# Designing a minibinder against acireductone dioxygenase

The target is acireductone dioxygenase from Aquifex aeolicus, an enzyme of methionine salvage.

Target sequence: MSRLRIYTESGELIKDITDPKEIAEELQKINVLFERWRANAPLKENASDEEIINAYKHEIDRLINKYGFQSYDVIAMTPEHPKKDELRQKFLKEHTHSDFEVRYFVYGDGVFYLHPNDKVYILHCTAGDLISVPPNTKHWFDMGENPNFKCIRLFTTPEGWVAEYTGSDIAEKFPKYEEVVNG

Starting binder, 90 residues: SKETPDQRRKRKLKRLYKIAKRVLDKAEMNEGAGDEDGDEDEAEAVLESLLDLDPFTALKEIEKYKGDAGLLRSMIKVAEREIEELERRQ

The predicted pose of the binder on its target:
Amino acid sequence: MSRLRIYTESGELIKDITDPKEIAEELQKINVLFERWRANAPLKENASDEEIINAYKHEIDRLINKYGFQSYDVIAMTPEHPKKDELRQKFLKEHTHSDFEVRYFVYGDGVFYLHPNDKVYILHCTAGDLISVPPNTKHWFDMGENPNFKCIRLFTTPEGWVAEYTGSDIAEKFPKYEEVVNG
Amino acid sequence: SKETPDQRRKRKLKRLYKIAKRVLDKAEMNEGAGDEDGDEDEAEAVLESLLDLDPFTALKEIEKYKGDAGLLRSMIKVAEREIEELERRQ
Repeated sequence: MSRLRIYTESGELIKDITDPKEIAEELQKINVLFERWRANAPLKENASDEEIINAYKHEIDRLINKYGFQSYDVIAMTPEHPKKDELRQKFLKEHTHSDFEVRYFVYGDGVFYLHPNDKVYILHCTAGDLISVPPNTKHWFDMGENPNFKCIRLFTTPEGWVAEYTGSDIAEKFPKYEEVVNG
Repeated sequence: SKETPDQRRKRKLKRLYKIAKRVLDKAEMNEGAGDEDGDEDEAEAVLESLLDLDPFTALKEIEKYKGDAGLLRSMIKVAEREIEELERRQ
């Protein structure tokens, strides 16, 4: 179940939200799009990337037409990934992009940390969730010690997302994936 | 256009650098690609073949190398080095 917790920068809890409509309303205040999608057809457990894209084509085309996204791909990680610890440390560093960061969770989960102003929004994304982080929003991501997810990513350009690291250690002040999903 | 040939080459190389990074990041996430770099002469030849393609065609061409993280890394390194040299000429 998707869950949004909002904290001060000092780590004090302000809000704790599990209703998807309320999550979308709160994230809209910081220009973050949050939607829940449904597949247009059942997906097999071993569906190819092409089959996955086709099942969500109606939602992908809607975003392309409304927001000007121009390309997409599919990424996945499993707990057996040989460099999962290295990648986790990379994603845990606070950064921004000059473009939208858009992910739809086909299966699995992950935790987005959004630091737009003087608050930290901790969003546990689960299967069915779309999130779009606008340009220049400070954020980081935690997929946990045993990552297991598949996402459709959407891009406005062929170049994709280039991270600009803030150099801040703020991510160290907030709970990691294991605490977020179990708490 | 007021863009010099060096500025145009730099702009195109920066674009290919970013596309190669995107494809490499996907490959590293999906497959856990190895750490070794590929052949730099081959990487340079691939970059030269892609410079004048439109960005979406270039993406499709670079995606063909998604199984060769070493070559993608070498393309990124060669592009970075050449961009730095072009900046020094200014």

The site spans target strands carrying Ser71, Asp73, Ile75, Met77, Arg153 and Phe155, a helix bearing Lys90 and Phe91, and loops around His81 and Pro158. The binder lays its first helix across this surface, while its third helix meets target Pro158. All structures and binding effects described here are computed rather than measured.

## 1. Met29His and Asp35Trp

Met29His with Asp35Trp leaves predicted affinity about level, so the starting design stays. Histidine keeps methionine's contacts with target Ile75, Met77 and Phe91 and adds Phe149. Tryptophan trades a salt bridge to target Lys83 for packing against Lys83 and Leu87. Gains and losses may cancel.

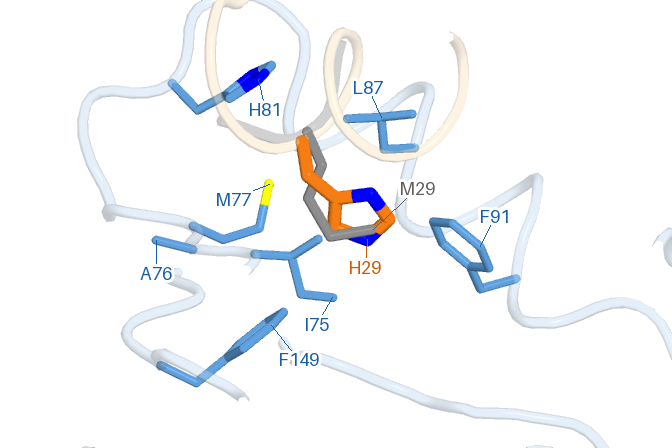
Met29His near target Ile75, Met77 and Phe91, with the old side chain gray, the new one orange and target residues blue. Each close-up shows one of several predicted models, with close polar atoms joined by dashes; the text goes by what most predictions agree on, which may be fewer bonds.

## 2. Lys26Tyr and Glu31Met

Together, Lys26Tyr and Glu31Met are expected to enhance affinity, and both carry forward. Tyrosine keeps lysine's contact with target Asp73 but not Ile75, while position 31 loses its marginal contact with target His81. Binder Asp25 gains a salt bridge to target Arg153, which may help, though neither change can be credited alone.

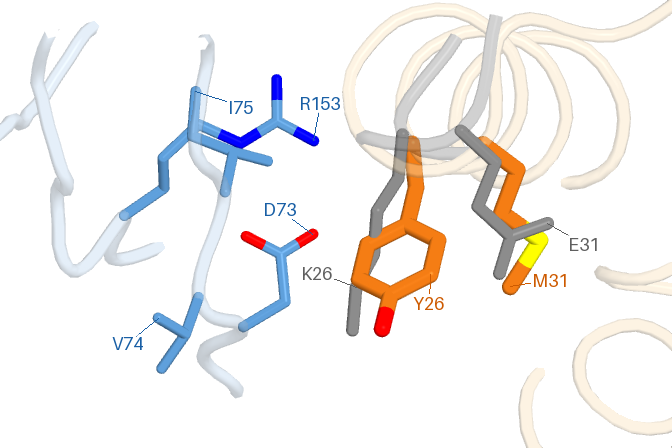
Lys26Tyr and Glu31Met with target Asp73, Ile75 and Arg153.

## 3. Lys18Arg and Ile19Asn

The candidate with Lys18Arg and Ile19Asn underperforms in silico and is dropped. Position 18 keeps target Glu159 but loses Val162. Asparagine hydrogen-bonds to the backbone of target Glu159 and gives up isoleucine's contact with Pro158. The new bond may not repay the lost nonpolar packing.

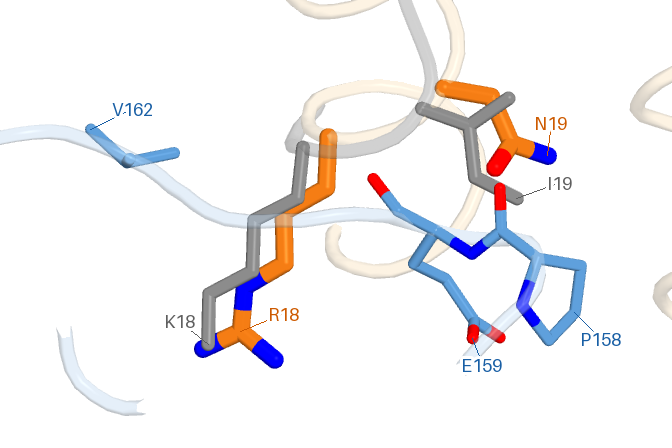
Ile19Asn and Lys18Arg beside target Pro158, Glu159 and Val162.

## 4. Arg22Tyr and Gly32His

Arg22Tyr with Gly32His is a predicted loss, and neither is kept. Arginine hydrogen-bonds to target Ser71 and the backbone of Thr157 and Pro158. Tyrosine stays against target Phe155 but bonds to Asp73 instead, and histidine settles against target His81 and Pro82. Losing arginine's network is a plausible cause, although this pair cannot establish it.

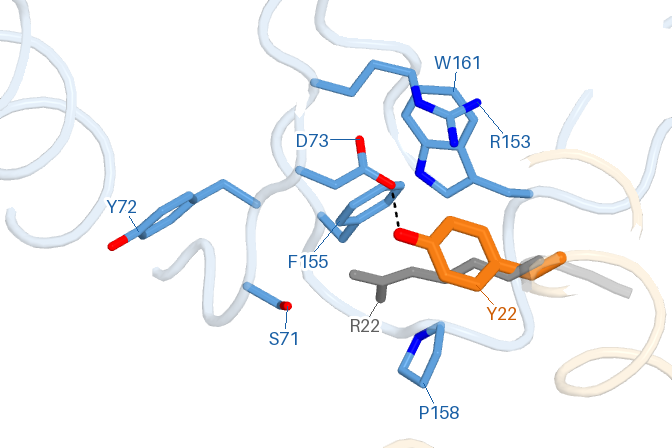
Arg22Tyr among target Ser71, Asp73, Phe155 and Pro158.

## 5. Glu28Leu

Glu28Leu is computed to be neutral and is not adopted. Both residues hydrogen-bond to target His81 through the binder's backbone, an interaction that needs no particular side chain.

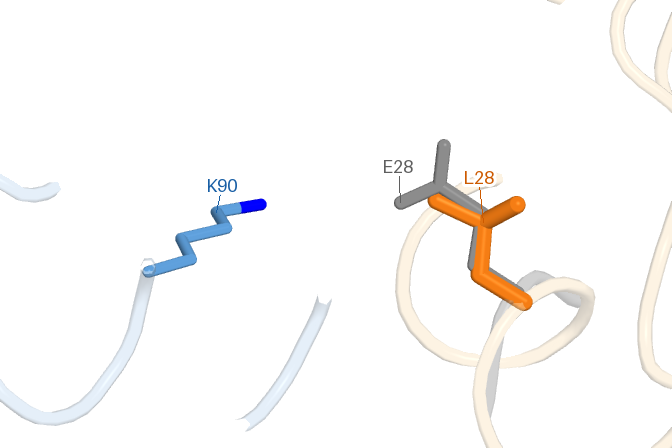
Glu28Leu near target Lys90.

## 6. Leu59Met

Leu59Met is expected to reduce affinity, so leucine stays. Either residue rests against target Pro158 from the third helix, but with methionine, binder Ile19 loses target Pro158 and binder Asn30 loses target Ile75. The longer side chain may disturb how the first helix sits.

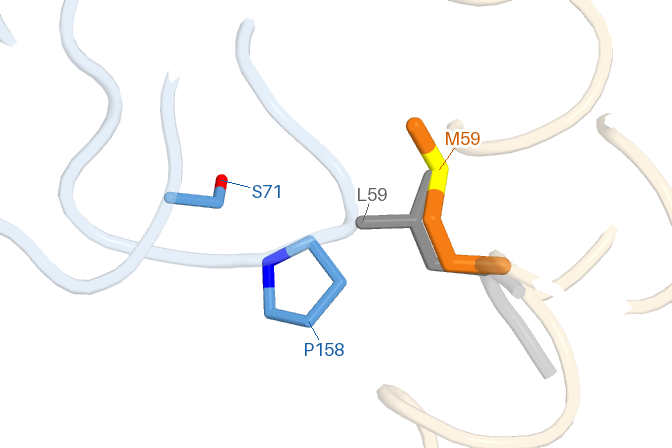
Leu59Met beside target Ser71 and Pro158.

## 7. Ile19Met and Glu84Lys

Ile19Met with Glu84Lys makes little predicted difference, and both are set aside. Methionine reproduces isoleucine's packing against target Pro158 and Glu159, suggesting that another nonpolar side chain can serve here. Binder position 84, on the fourth helix, makes no lasting target contact with either charge.

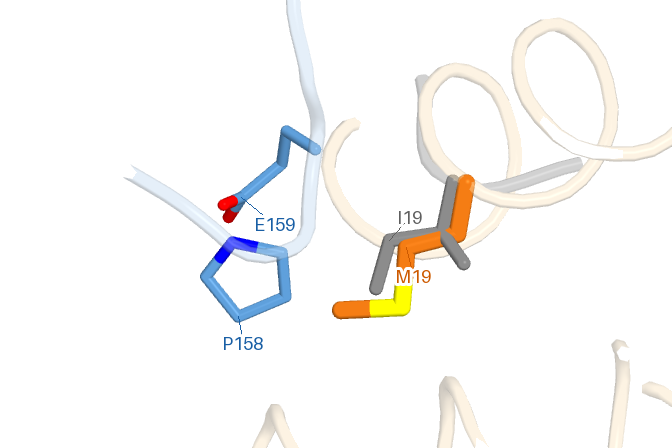
Ile19Met beside target Pro158 and Glu159.

## 8. Asp25Gln and Met29Ser

With Asp25Gln and Met29Ser, the candidate is predicted to bind more weakly and is discarded. Glutamine reduces the salt bridge with target Arg153 to a hydrogen bond. Serine still reaches target Ile75 but not Met77 or Phe91, and neighboring binder Asn30 loses target Val74 and Ile75. Lost charge pairing and lost hydrophobic burial could both contribute.

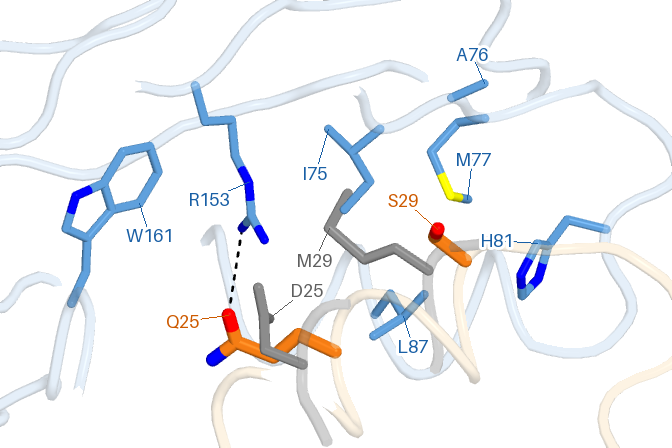
Met29Ser and Asp25Gln with target Ile75, Met77 and Arg153.

## 9. Tyr26Ser

Tyr26Ser roughly matches the best design so far in silico, and tyrosine stays. Serine only grazes target Asp73, where the ring rested, while binder Asn30 gains a backbone hydrogen bond with target Ala76. The ring appears dispensable, even though the bridge from binder Asp25 to target Arg153 goes with it.

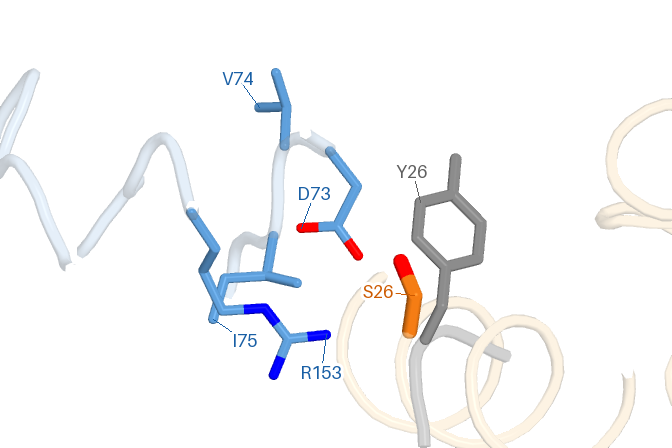
Tyr26Ser near target Asp73, Ile75 and Arg153.

## 10. Tyr26Lys and Met29Ile

Tyr26Lys with Met29Ile gives a predicted gain and becomes the best design so far. The restored lysine contacts target Asp73, as tyrosine does. Isoleucine keeps methionine's target partners Ile75, Met77 and Phe91, plus the backbone bond to His81. Its branched, less flexible side chain may suit this hydrophobic patch, but the contacts alone do not explain the gain.

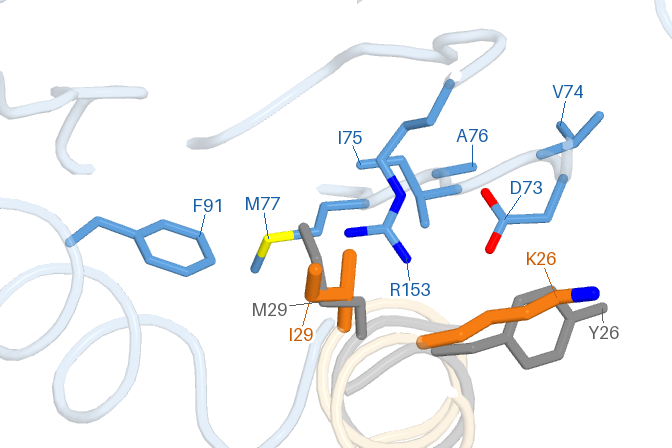
Met29Ile and Tyr26Lys with target Asp73, Ile75, Met77 and Phe91.

## 11. Ile29Met

Ile29Met alone is computed to be strongly unfavorable, so isoleucine remains. Methionine touches the same hydrophobic patch, yet binder Arg15, Asp25 and Glu28 lose their salt bridges to target Glu159, Arg153 and Lys90, respectively. This reversal isolates the value of isoleucine, which may seat the whole helix better.

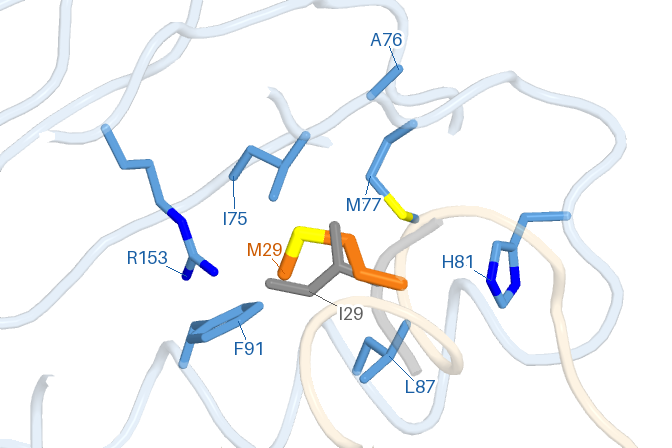
Ile29Met among target Ile75, Met77 and Phe91.

## 12. Lys18Arg and Glu28Thr

Predicted affinity holds steady with Lys18Arg and Glu28Thr, and neither carries forward. Arginine keeps target Glu159 and Val162 and adds a hydrogen bond to the Gly160 backbone. Threonine exchanges a salt bridge with target Lys90 for contact with Leu87. Tolerance of arginine here hints that Ile19Asn is the costlier change in candidate 3.

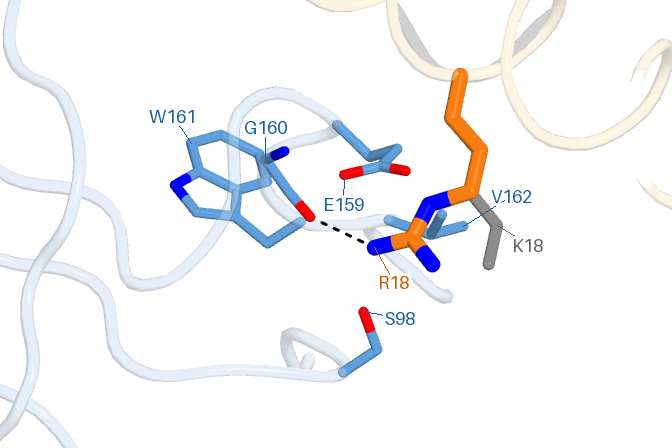
Lys18Arg near target Glu159, Gly160 and Val162.

## 13. Lys21Ala and Ile29Leu

Lys21Ala with Ile29Leu brings a large predicted loss and is rejected. Binder position 21 has little target contact before or after. Leucine meets the same hydrophobic residues as isoleucine, but binder Asn30 loses its bond to target Val74 and its contact with Ile75. Different branching may displace that neighbor, though the alanine could also be responsible.

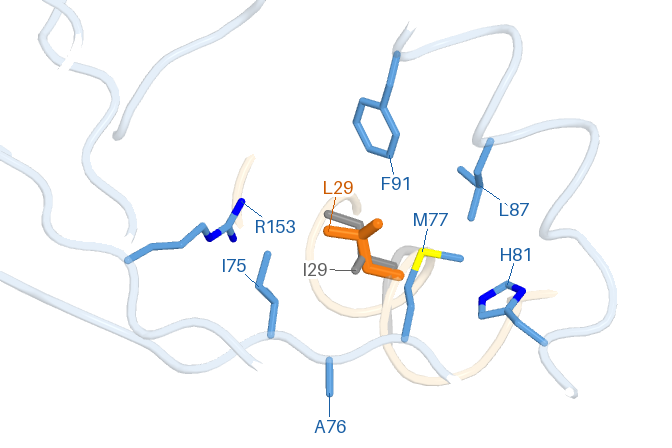
Ile29Leu among target Ile75, Met77 and Phe91.

## 14. Arg22Ile

Arg22Ile is expected to reduce affinity sharply, and arginine stays. Isoleucine lies against target Pro158 and Trp161, but gives up Phe155 and cannot replace the hydrogen bonds to Ser71, Thr157 and Pro158. This single change suggests that the site needs arginine's reach and hydrogen-bond donors.

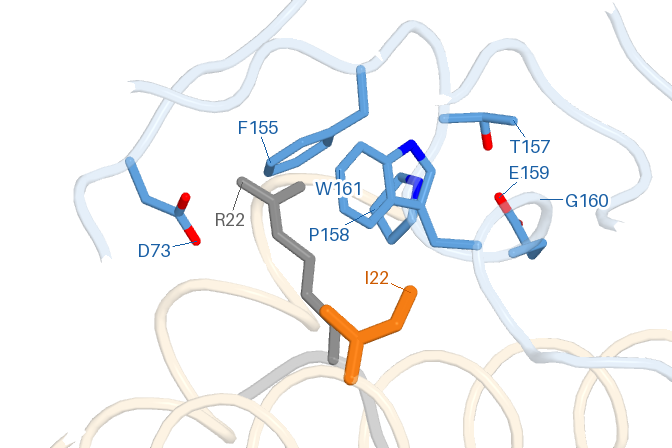
Arg22Ile near target Phe155, Pro158 and Trp161.

## 15. Arg22Ile and Met31His

Paired with Met31His, Arg22Ile again underperforms badly in silico, and both are dropped. Isoleucine now contacts target Trp161 and Val162, still without arginine's hydrogen bonds. Histidine, like methionine, only skims target His81 and Pro82 and offers no evident compensation.

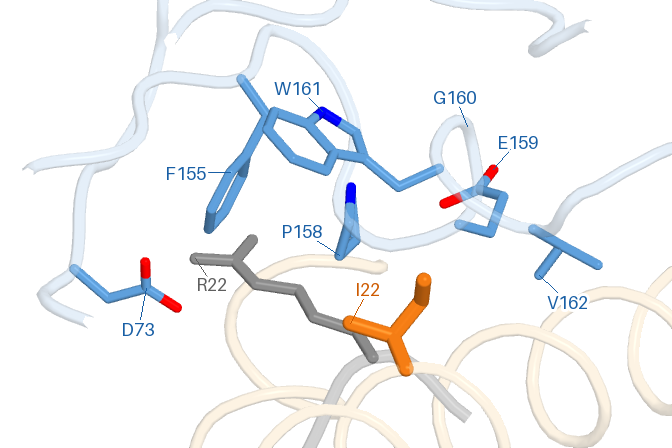
Arg22Ile near target Phe155, Trp161 and Val162.

## 16. Ile29Leu and Phe56Ala

Ile29Leu with Phe56Ala is computed to be about neutral, leaving the best design so far in place. Leucine retains the hydrophobic patch, while alanine largely surrenders phenylalanine's contacts with target Gln70 and Pro158. Binder Arg22 loses target Thr157 but gains bonds to Tyr72 and Asp73, perhaps compensating. Compared with candidate 13, this suggests that leucine's effect depends on context, or that Lys21Ala is costly.

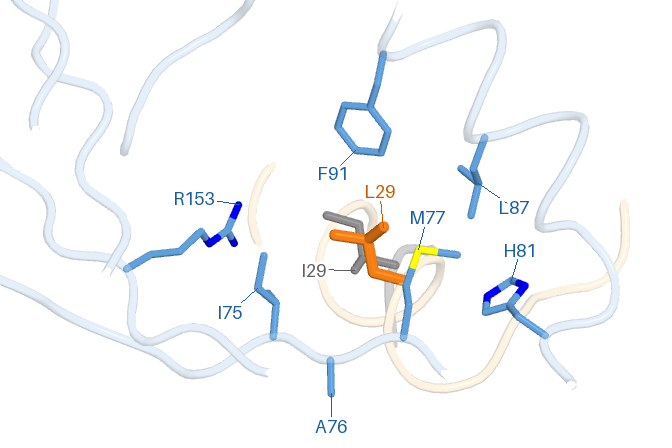
Ile29Leu beside target Ile75, Met77 and Phe91.

## 17. Lys18Ala and Asp35Lys

Lys18Ala and Asp35Lys yield no clear predicted shift and are not kept. Alanine retains target Glu159 but loses Val162. In the binder's loop, Lys35 removes both a salt bridge to target Lys83 and a likely repulsion from Glu86, effects that may offset each other.

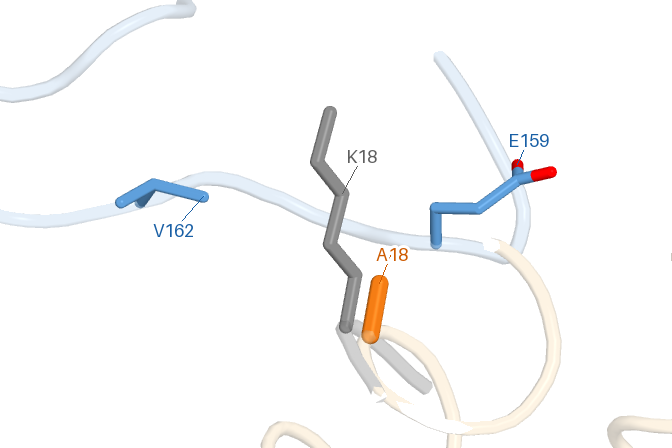
Lys18Ala beside target Glu159 and Val162.

## 18. Met31Tyr

With Met31Tyr, the candidate is predicted to bind slightly more tightly, and the change is kept. Both side chains merely brush target His81 and Pro82. Binder Arg22 gains a salt bridge to target Asp73, so the small benefit may be indirect.

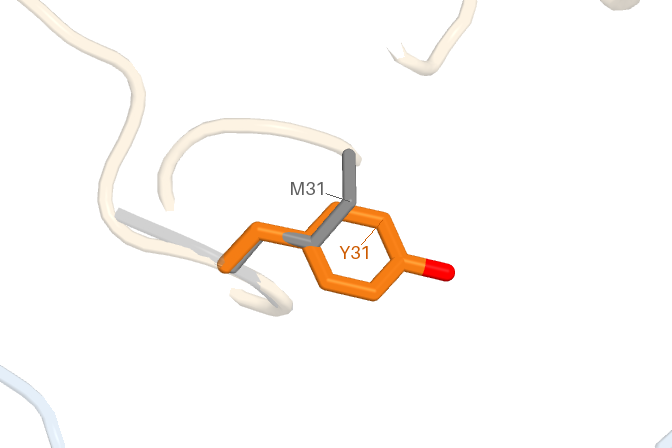
Met31Tyr, with no target residue close enough to be drawn.

## The final design

Candidate 18 is the best overall, differing from the start by Met29Ile and Glu31Tyr. It far outperforms the starting design in silico, although its predicted interface is only moderately confident.

Final sequence: SKETPDQRRKRKLKRLYKIAKRVLDKAEINYGAGDEDGDEDEAEAVLESLLDLDPFTALKEIEKYKGDAGLLRSMIKVAEREIEELERRQ

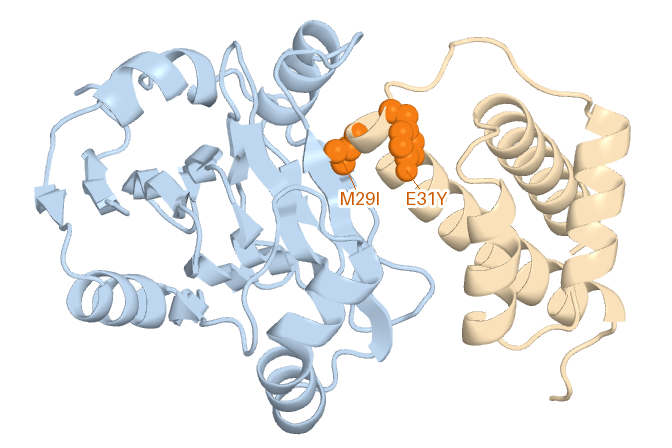
The final complex, with the target pale blue, the binder pale orange and the side chains that differ from the start as orange spheres.

## What this target wants from a binder

The predictions favor a helix anchored at binder positions 22 and 29. Arginine at 22 links target Ser71, Asp73 and the backbone of Thr157 and Pro158, and every candidate replacing it underperforms. Isoleucine at 29 suits target Ile75, Met77 and Phe91 better than methionine, while leucine gives mixed results in paired changes.

Around these anchors, the predictions favor leucine at binder position 59 and probably a nonpolar residue at 19. Binder Asp25 pairs with target Arg153, though some neutral candidates lose that bridge. Binder Asn30 is never varied, but its contact with target Ile75 disappears in several predicted losses. Binder positions 18, 26, 28 and 35 appear more tolerant, and tyrosine has a slight edge over methionine at 31.

The computed results argue against trading the hydrogen bonds of binder Arg22 for hydrophobic packing and, less conclusively, against small polar residues at 19 or 29.